The target was a ribbon-helix-helix domain-containing protein.

Target sequence: MNFRRDHLLCKNVTINGHRTSLRLEQTFWDAFNEICQREELTVHQLFALIENHRQGSSRTSAVRTFIVNYLRAQVSKNNLHRKGNLSLILSEKFSGAGRDGVRDAEG

Starting nanobody (VHH), numbered sequentially: QVQLQESGGGLVQPGGSLRLSCAASGTSGRNRAMGWYRQAPGKERELVASITGYDATFYAESVEGRFTISRDNVKNTLYLQMNSLKPEDTAMYYCRDFSTDSWGQGTQVTVSS

A model of the two together, with the target as the first chain:
């Protein structure tokens, strides 16, 4: 792993034919590229999608917000597939000291 | 190739509602990142709403709280529910598949009394 994942990394990008620069932590660059792979989008296509939704925020904020919302949706969908909504709620309630007692038989 | 066909546009009074549909054919059945764009006369085409393969949704500020994007993966159909319509929502509405860069022919929405 790169030790400098918390530092901003500036990259020059082209968004809808306009050159600009973005400063994001390496972890966000990694997540951005992972989303491209999962969605079968090019880097250009994903930047265009995010830019087309951007209104008033900085490009950096728009990219981070998109990544977080994307990953939150993915986590929710995976948990629903595996355990259903009620099981997800119960897992959140037992994230503390009672976690070991949550292994009831499923169905 | 993905083929997209919009429907559900029409003339509606301010404050009214419409639901747009975009039927997709030629897809492999997997979830795809898709969106709704609109273009008013003399304006640039703008992205109104999008949905990703994991159902993350995103909206333009001008429509947030009024419009809802959704899809039915069994019917391969993307929807845009438009509530509390305003005259400034008047435009040609297009659906898009982002991975194939495919567009539909568009459906007209006119909000006028």
């Amino acid at each position: 792993m790169n030790f400098r994942r918390d530092h901003l990394l500036c990259k020059n990008v082209t968004i809808n034919g306009h050159r600009t620069s973005l400063r994001l932590e390496q972890t966000f660059w990694d997540a951005f590229n992972e989303i491209c792979q999962r969605e079968e989008l090019t880097v250009h296509q994903l930047f265009a999608l995010i830019e087309n939704h951007r209104q008033g925020s900085s490009r950096t904020s728009a990219v981070r917000t998109f990544i977080v919302n994307y990953l939150r949706a993915q986590v929710s969908k995976n948990n629903l597939h595996r355990k259903g909504n009620l099981s997800l709620i119960l897992s959140e309630k037992f994230s503390g000291a009672g976690r070991d007692g949550v292994r009831d038989a499923e169905g | 190739q993905v083929q997209l066909q919009e429907s559900g546009g029409g003339l509606v009074q301010p404050g009214g509602s419409l639901r747009l549909s975009c039927a997709a054919s030629g897809t492999s059945g997997r979830n795809r990142a898709m969106g709704w764009y609109r273009q008013a006369p003399g304006k640039e085409r703008e992205l109104v709403a999008s949905i990703t393969g994991y159902d993350a949704t995103f909206y333009a500020e001008s429509v947030e709280g009024r419009f809802t994007i959704s899809r039915d993966n069994v019917k391969n159909t993307l929807y845009l529910q438009m509530n509390s319509l305003k005259p400034e929502d008047t435009a040609m509405y297009y659906c898009r598949d982002f991975s194939t860069d495919s567009w539909g022919q568009g459906t007209q929405v006119t909000v006028s009394s």

All structures and binding outcomes described here were computed rather than measured.

## Candidate 1

Once Y54S + F58M was introduced, the predicted interaction with the target was severely undermined. In CDR2 of the starting design, which remained the baseline, Tyr54 lay against target Tyr70 and Gln74, and Phe58 against target His53, Phe66 and Asn69. The candidate could not be placed reliably, perhaps because removing both rings sacrificed too much nonpolar surface.

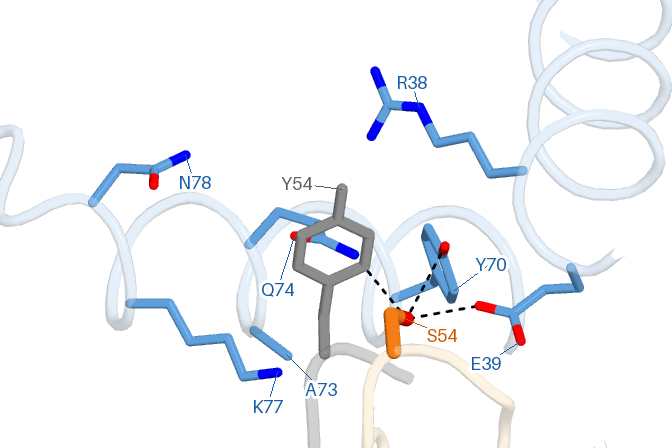
Y54S is shown near target Tyr70 and Gln74, with the old side chain gray, the new one orange and target residues blue. The close-ups each come from a single predicted structure, whose polar contacts are dashed; the description keeps to bonds found in a majority of the models.

## Candidate 2

Y54F + F98W made predicted binding weaker. Phe54, lacking the tyrosine hydroxyl, kept target Tyr70 but exchanged Gln74 for Arg38. In CDR3, Trp98 retained the backbone hydrogen bond to target Gln45 and the contact with Leu49, while its larger ring also reached Ala48 and Asn52. These contacts did not explain the decline.

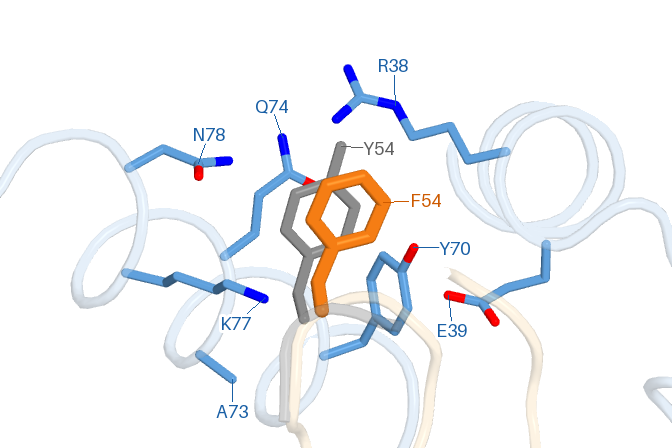
Y54F is shown near target Arg38, Tyr70 and Gln74.

## Candidate 3

The model indicated that Y54L + F58M strengthened the interface, and this candidate became the baseline. Leu54 kept target Tyr70 and Gln74 and added Arg38, while Met58 held target His53 and Phe66 but lost Asn69. Framework Glu61 also settled against target Gln55. Only position 54 distinguished this design from candidate 1, suggesting that leucine supplied nonpolar packing that serine could not.

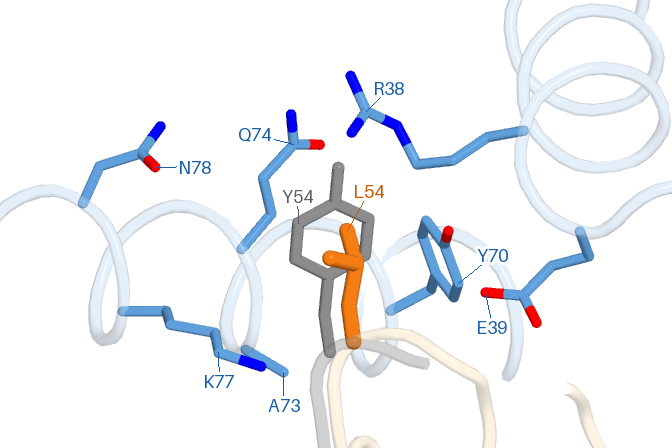
Y54L is shown beside target Arg38, Tyr70 and Gln74.

## Candidate 4

With A33K + M58N, the binder was predicted to grip the target far worse. Ala33 in CDR1 had only grazed target Glu39 and Leu41, whereas Met58 had rested on target His53 and Phe66. No dependable arrangement emerged. Lysine may have been too long despite the nearby acid, or asparagine too polar for the aromatic patch.

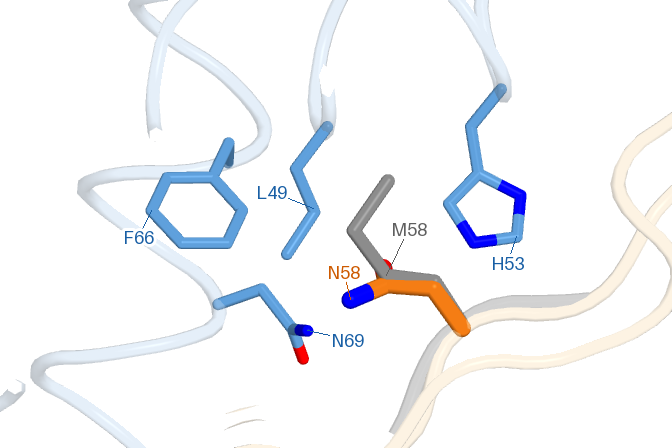
M58N is overlaid on the baseline pose near target His53 and Phe66.

## Candidate 5

After S50L + M58T, the modelled interaction was greatly weakened, leaving the binder's position uncertain. Ser50 in CDR2 had touched and hydrogen-bonded to target His53, which the binder's Met58 also contacted. Leucine has no hydroxyl and threonine lacks methionine's reach, so either mutation could have disturbed the fit around this histidine.

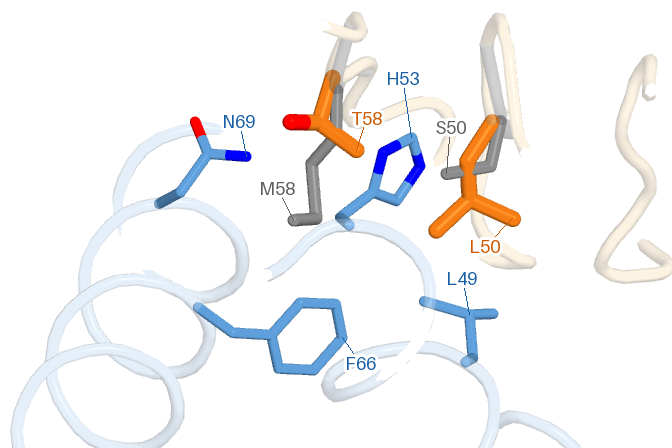
S50L + M58T is overlaid on the baseline pose near target Leu49, His53 and Phe66.

## Candidate 6

L54S + D55G made computed binding far weaker, and no reliable complex was obtained. Leu54 had lain against target Arg38, Tyr70 and Gln74, and its CDR2 neighbour Asp55 had formed a salt bridge with target Lys77. The result echoed the earlier serine at position 54, although lost charge or glycine's flexibility may also have contributed.

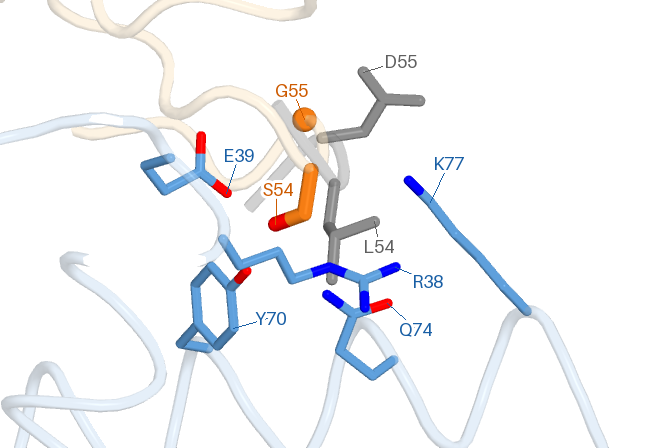
L54S + D55G is shown near target Arg38, Tyr70, Gln74 and Lys77.

## Candidate 7

According to the model, G53Y + A56T weakened the interface sharply. In the baseline CDR2, Gly53 made a backbone hydrogen bond to target Glu39, and Ala56 sat against target Tyr70. The candidate's placement was unresolved. A ring in place of glycine might have distorted the loop, while the branched, polar threonine might have fitted poorly against the target's tyrosine.

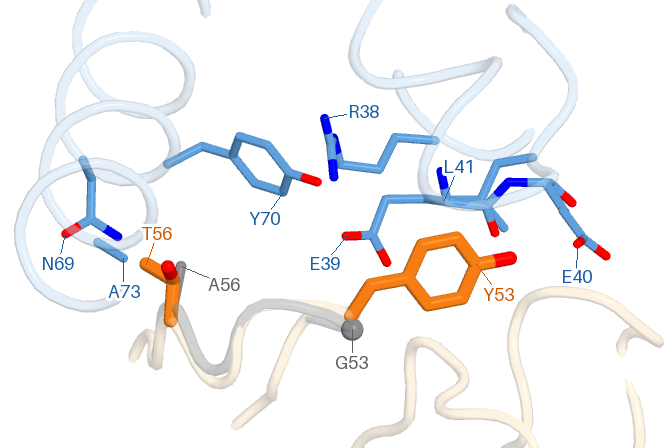
G53Y + A56T is overlaid on the baseline pose near target Glu39 and Tyr70.

## Candidate 8

With D55Y + M58T, the binder was expected to hold the target much less well, and its orientation was uncertain. Tyrosine removed the charge that had paired with target Lys77, and threonine shortened the side chain that had reached target His53 and Phe66. Both positions had featured in earlier large losses, but never alone, so neither could be singled out.

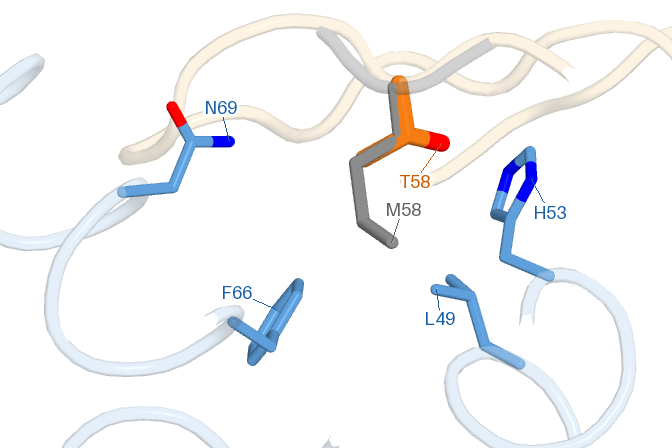
M58T is overlaid on the baseline pose near target His53 and Phe66.

## Candidate 9

Once A56F + S99R was made, the predicted interaction was strengthened, and both mutations entered the baseline. Where Ala56 had met only target Tyr70, Phe56 spread across Phe66, Asn69, Tyr70 and Ala73, a largely nonpolar helical surface suited to an aromatic ring. In CDR3, Arg99 kept serine's backbone hydrogen bond to target Gln45 and added a salt bridge to Glu40. Either mutation could have driven the gain.

Neighbouring contacts shifted too. Binder Thr52 left target Phe66 and Tyr70 to touch and hydrogen-bond to Glu39, binder Ala33 settled against target Leu41, and binder Leu54 lost target Tyr70.

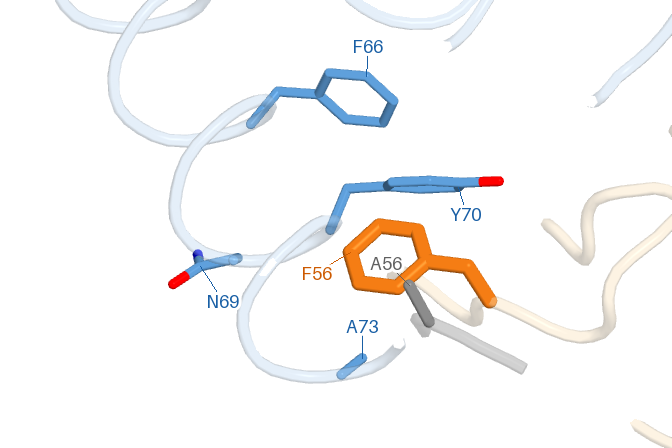
A56F is shown with target Phe66, Asn69, Tyr70 and Ala73.

## Candidate 10

S50V + Y59R made predicted binding much weaker. Val50 leaned on target Leu49, giving up serine's hydrogen bond and packing with His53. Position 59 in CDR2 only brushed that histidine as either tyrosine or arginine. Loss of the serine hydroxyl was therefore the more evident explanation, though an effect of the added charge could not be excluded.

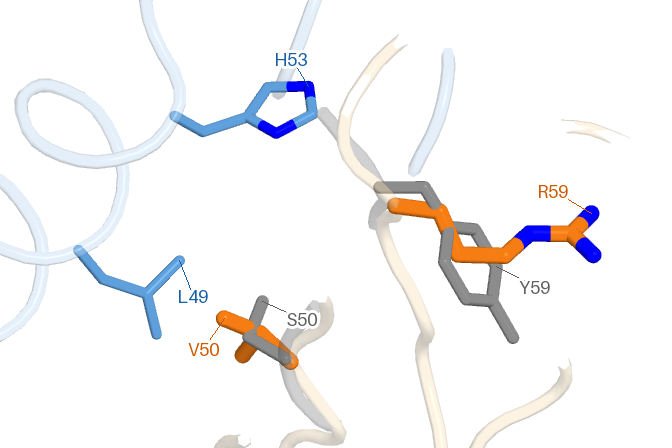
S50V + Y59R is shown near target Leu49 and His53.

## Candidate 11

The model indicated that G53R + F56K greatly weakened the interface, and it offered no trustworthy placement. Lysine put a charge where Phe56 had covered target Phe66, Asn69, Tyr70 and Ala73. Arginine might seem a natural partner for target Glu39, but the binder's Gly53 had bonded to that residue through its backbone, in a geometry that a side chain may have disrupted.

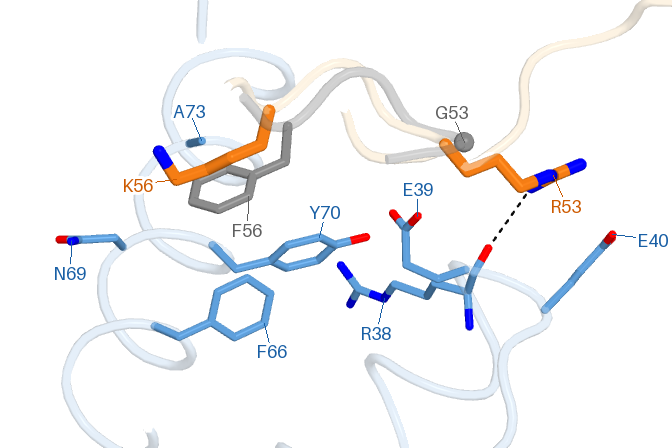
G53R + F56K is shown near target Glu39, Phe66 and Tyr70.

## Candidate 12

With T52N + R96L, the binder's computed grip was far worse, and its contacts could not be assigned. Thr52 in CDR2 had touched and hydrogen-bonded to target Glu39, whereas Arg96 in CDR3 had scarcely reached target Asn52. Asparagine may have presented its polar group at the wrong distance, or losing the arginine may have altered CDR3 indirectly.

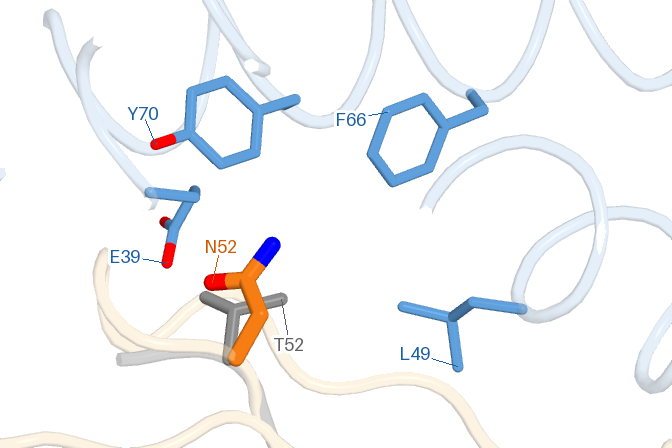
T52N is overlaid on the baseline pose near target Glu39, Leu49 and Tyr70.

## Candidate 13

Once T52K + Y59S was introduced, the modelled interaction was badly undermined, with no credible binding geometry. Lysine replaced the threonine bonded to target Glu39, and serine replaced a tyrosine in marginal contact with target His53. Together with candidate 12, this suggested that binder position 52 needed a compact shape more than a complementary charge, although neither mutation there was tested alone.

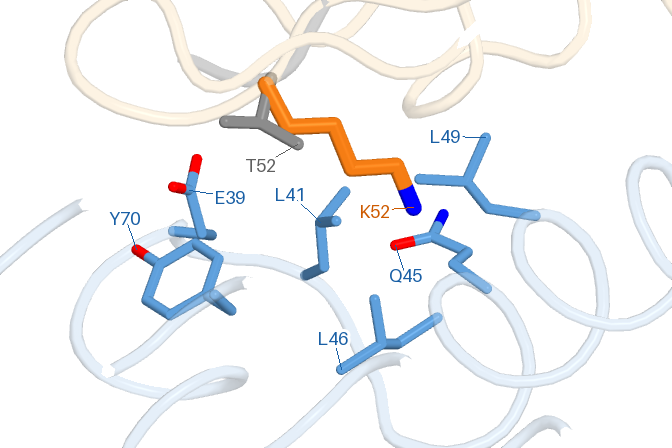
T52K is overlaid on the baseline pose near target Glu39, Leu41 and Leu49.

## Candidate 14

S50R + Y59R made expected binding far weaker, and the complex could not be modelled with confidence. Arginine can donate hydrogen bonds, but was probably too long to reproduce the close fit of binder Ser50 against target His53. Leucine, valine and arginine at this position had all accompanied large losses, although Y59R again complicated the reading.

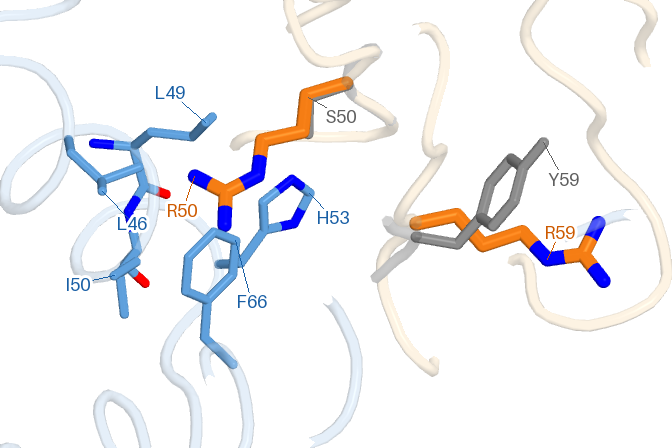
S50R + Y59R is overlaid on the baseline pose near target Leu49, His53 and Phe66.

## Candidate 15

In the model, A33V + T57I strengthened the interface, and the pair joined the baseline. Val33 kept alanine's contact with target Leu41, offering it a larger nonpolar surface, while position 57 in CDR2 had no consistent target contact before or after. Binder Phe98 regained its backbone hydrogen bond to target Gln45. Binder Arg99 traded its salt bridge with target Glu40 for packing against that residue and a hydrogen bond to the Glu39 backbone. Closer packing by valine and an indirect effect of isoleucine were both plausible.

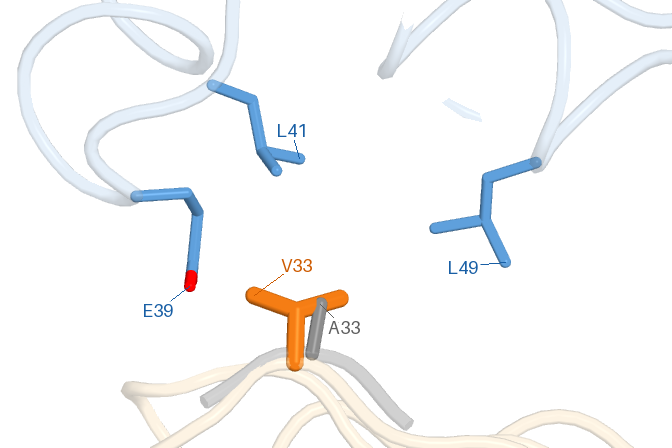
A33V is shown near target Glu39, Leu41 and Leu49.

## Candidate 16

With Y59R + R99K, the binder was predicted to grip the target worse. Like arginine, Lys99 hydrogen-bonded to the backbone of target Glu39 and Glu40 and lay against Glu40, and it additionally reached Leu41. However, binder positions 98 and 99 lost their backbone bonds to target Gln45, and binder Ser50 lost its packing with target His53. Position 59 stayed peripheral. Conserving the charge at position 99 thus did not preserve the surrounding network in this pairing.

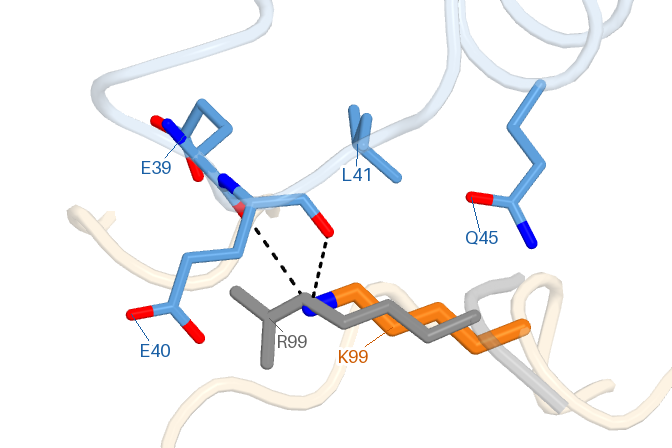
R99K is shown with target Glu39, Glu40, Leu41 and Gln45.

## Candidate 17

After G53D + F98L, the computed interaction was severely weakened. Asp53 kept the backbone hydrogen bond to target Glu39 but brought a negative charge near that acid, possibly causing repulsion. Leu98 touched target Gln45 and Leu49 without the backbone bond that phenylalanine had made to Gln45, and binder Ser50 no longer pressed against target His53. Either mutation could have been responsible.

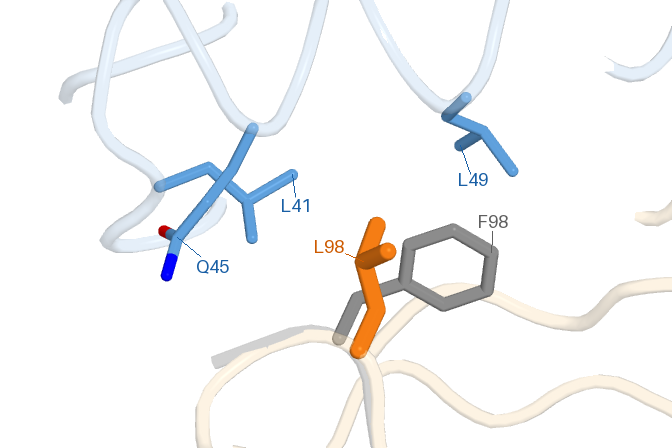
F98L is shown near target Leu41, Gln45 and Leu49.

## Candidate 18

Y59N + R99Y made predicted binding weaker. Tyr99 only skimmed target Gln45, losing arginine's hydrogen bonds with Glu39, Glu40 and Gln45, and binder Phe98 also lost its bond to that glutamine. Binder Asn59 remained at the margin of target His53. A new contact between binder Val33 and target Leu49 apparently did not offset the losses in CDR3.

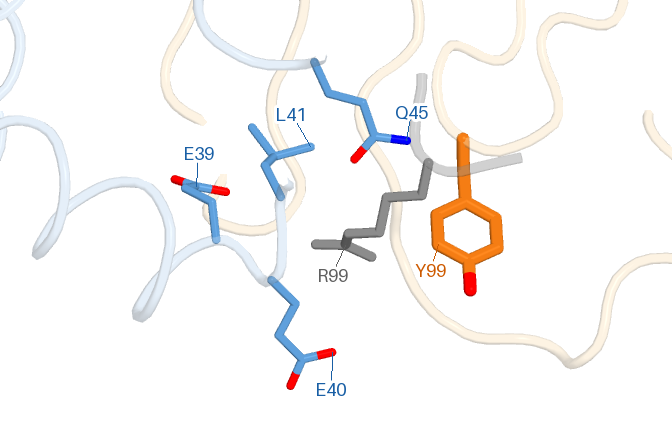
R99Y is shown with target Glu39, Glu40 and Gln45.

## The resulting design and the target's preferences

The best design was candidate 15, which carried A33V + Y54L + A56F + T57I + F58M + S99R. Its interface was modelled with confidence, and it was predicted to bind far better than the starting nanobody.

Final sequence: QVQLQESGGGLVQPGGSLRLSCAASGTSGRNRVMGWYRQAPGKERELVASITGLDFIMYAESVEGRFTISRDNVKNTLYLQMNSLKPEDTAMYYCRDFRTDSWGQGTQVTVSS

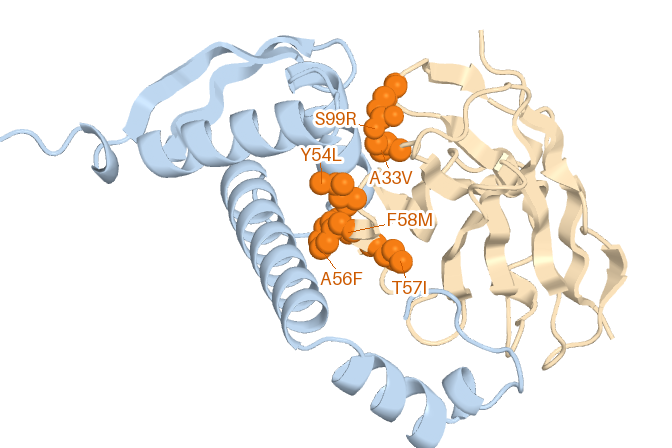
The final complex is shown with the target pale blue, the binder pale orange and the side chains that differ from the start as orange spheres.

The predictions favoured substantial nonpolar side chains in CDR2 against the target's helices. Binder Phe56 covered target Phe66, Asn69, Tyr70 and Ala73, and binder Met58 lay across target Leu49, His53 and Phe66. Binder Leu54 rested on target Arg38 and Glu39, with backbone hydrogen bonds to Glu39 and Lys77. In CDR1, the modestly sized Val33 met target Leu41.

Between these contacts, the predictions favoured small hydrogen-bonding residues: Ser50 facing target His53, and the binder's Thr52 and Gly53 facing target Glu39. In CDR3, they favoured phenylalanine at position 98 against target Leu49 and arginine at position 99 reaching the backbone of target Glu39 and Glu40, with both binder residues bonding through their own backbones to target Gln45. Framework Tyr37 and Leu47, never varied, completed the interface around target Asn52 and His53.

The predictions disfavoured candidates with larger residues at binder positions 50, 52 or 53, short polar residues at 54 or 58, threonine or lysine at 56, or replacements for Phe98 or Arg99. Because mutations were always made in pairs, most of these preferences remained inferences, the clearest being that for leucine over serine at position 54.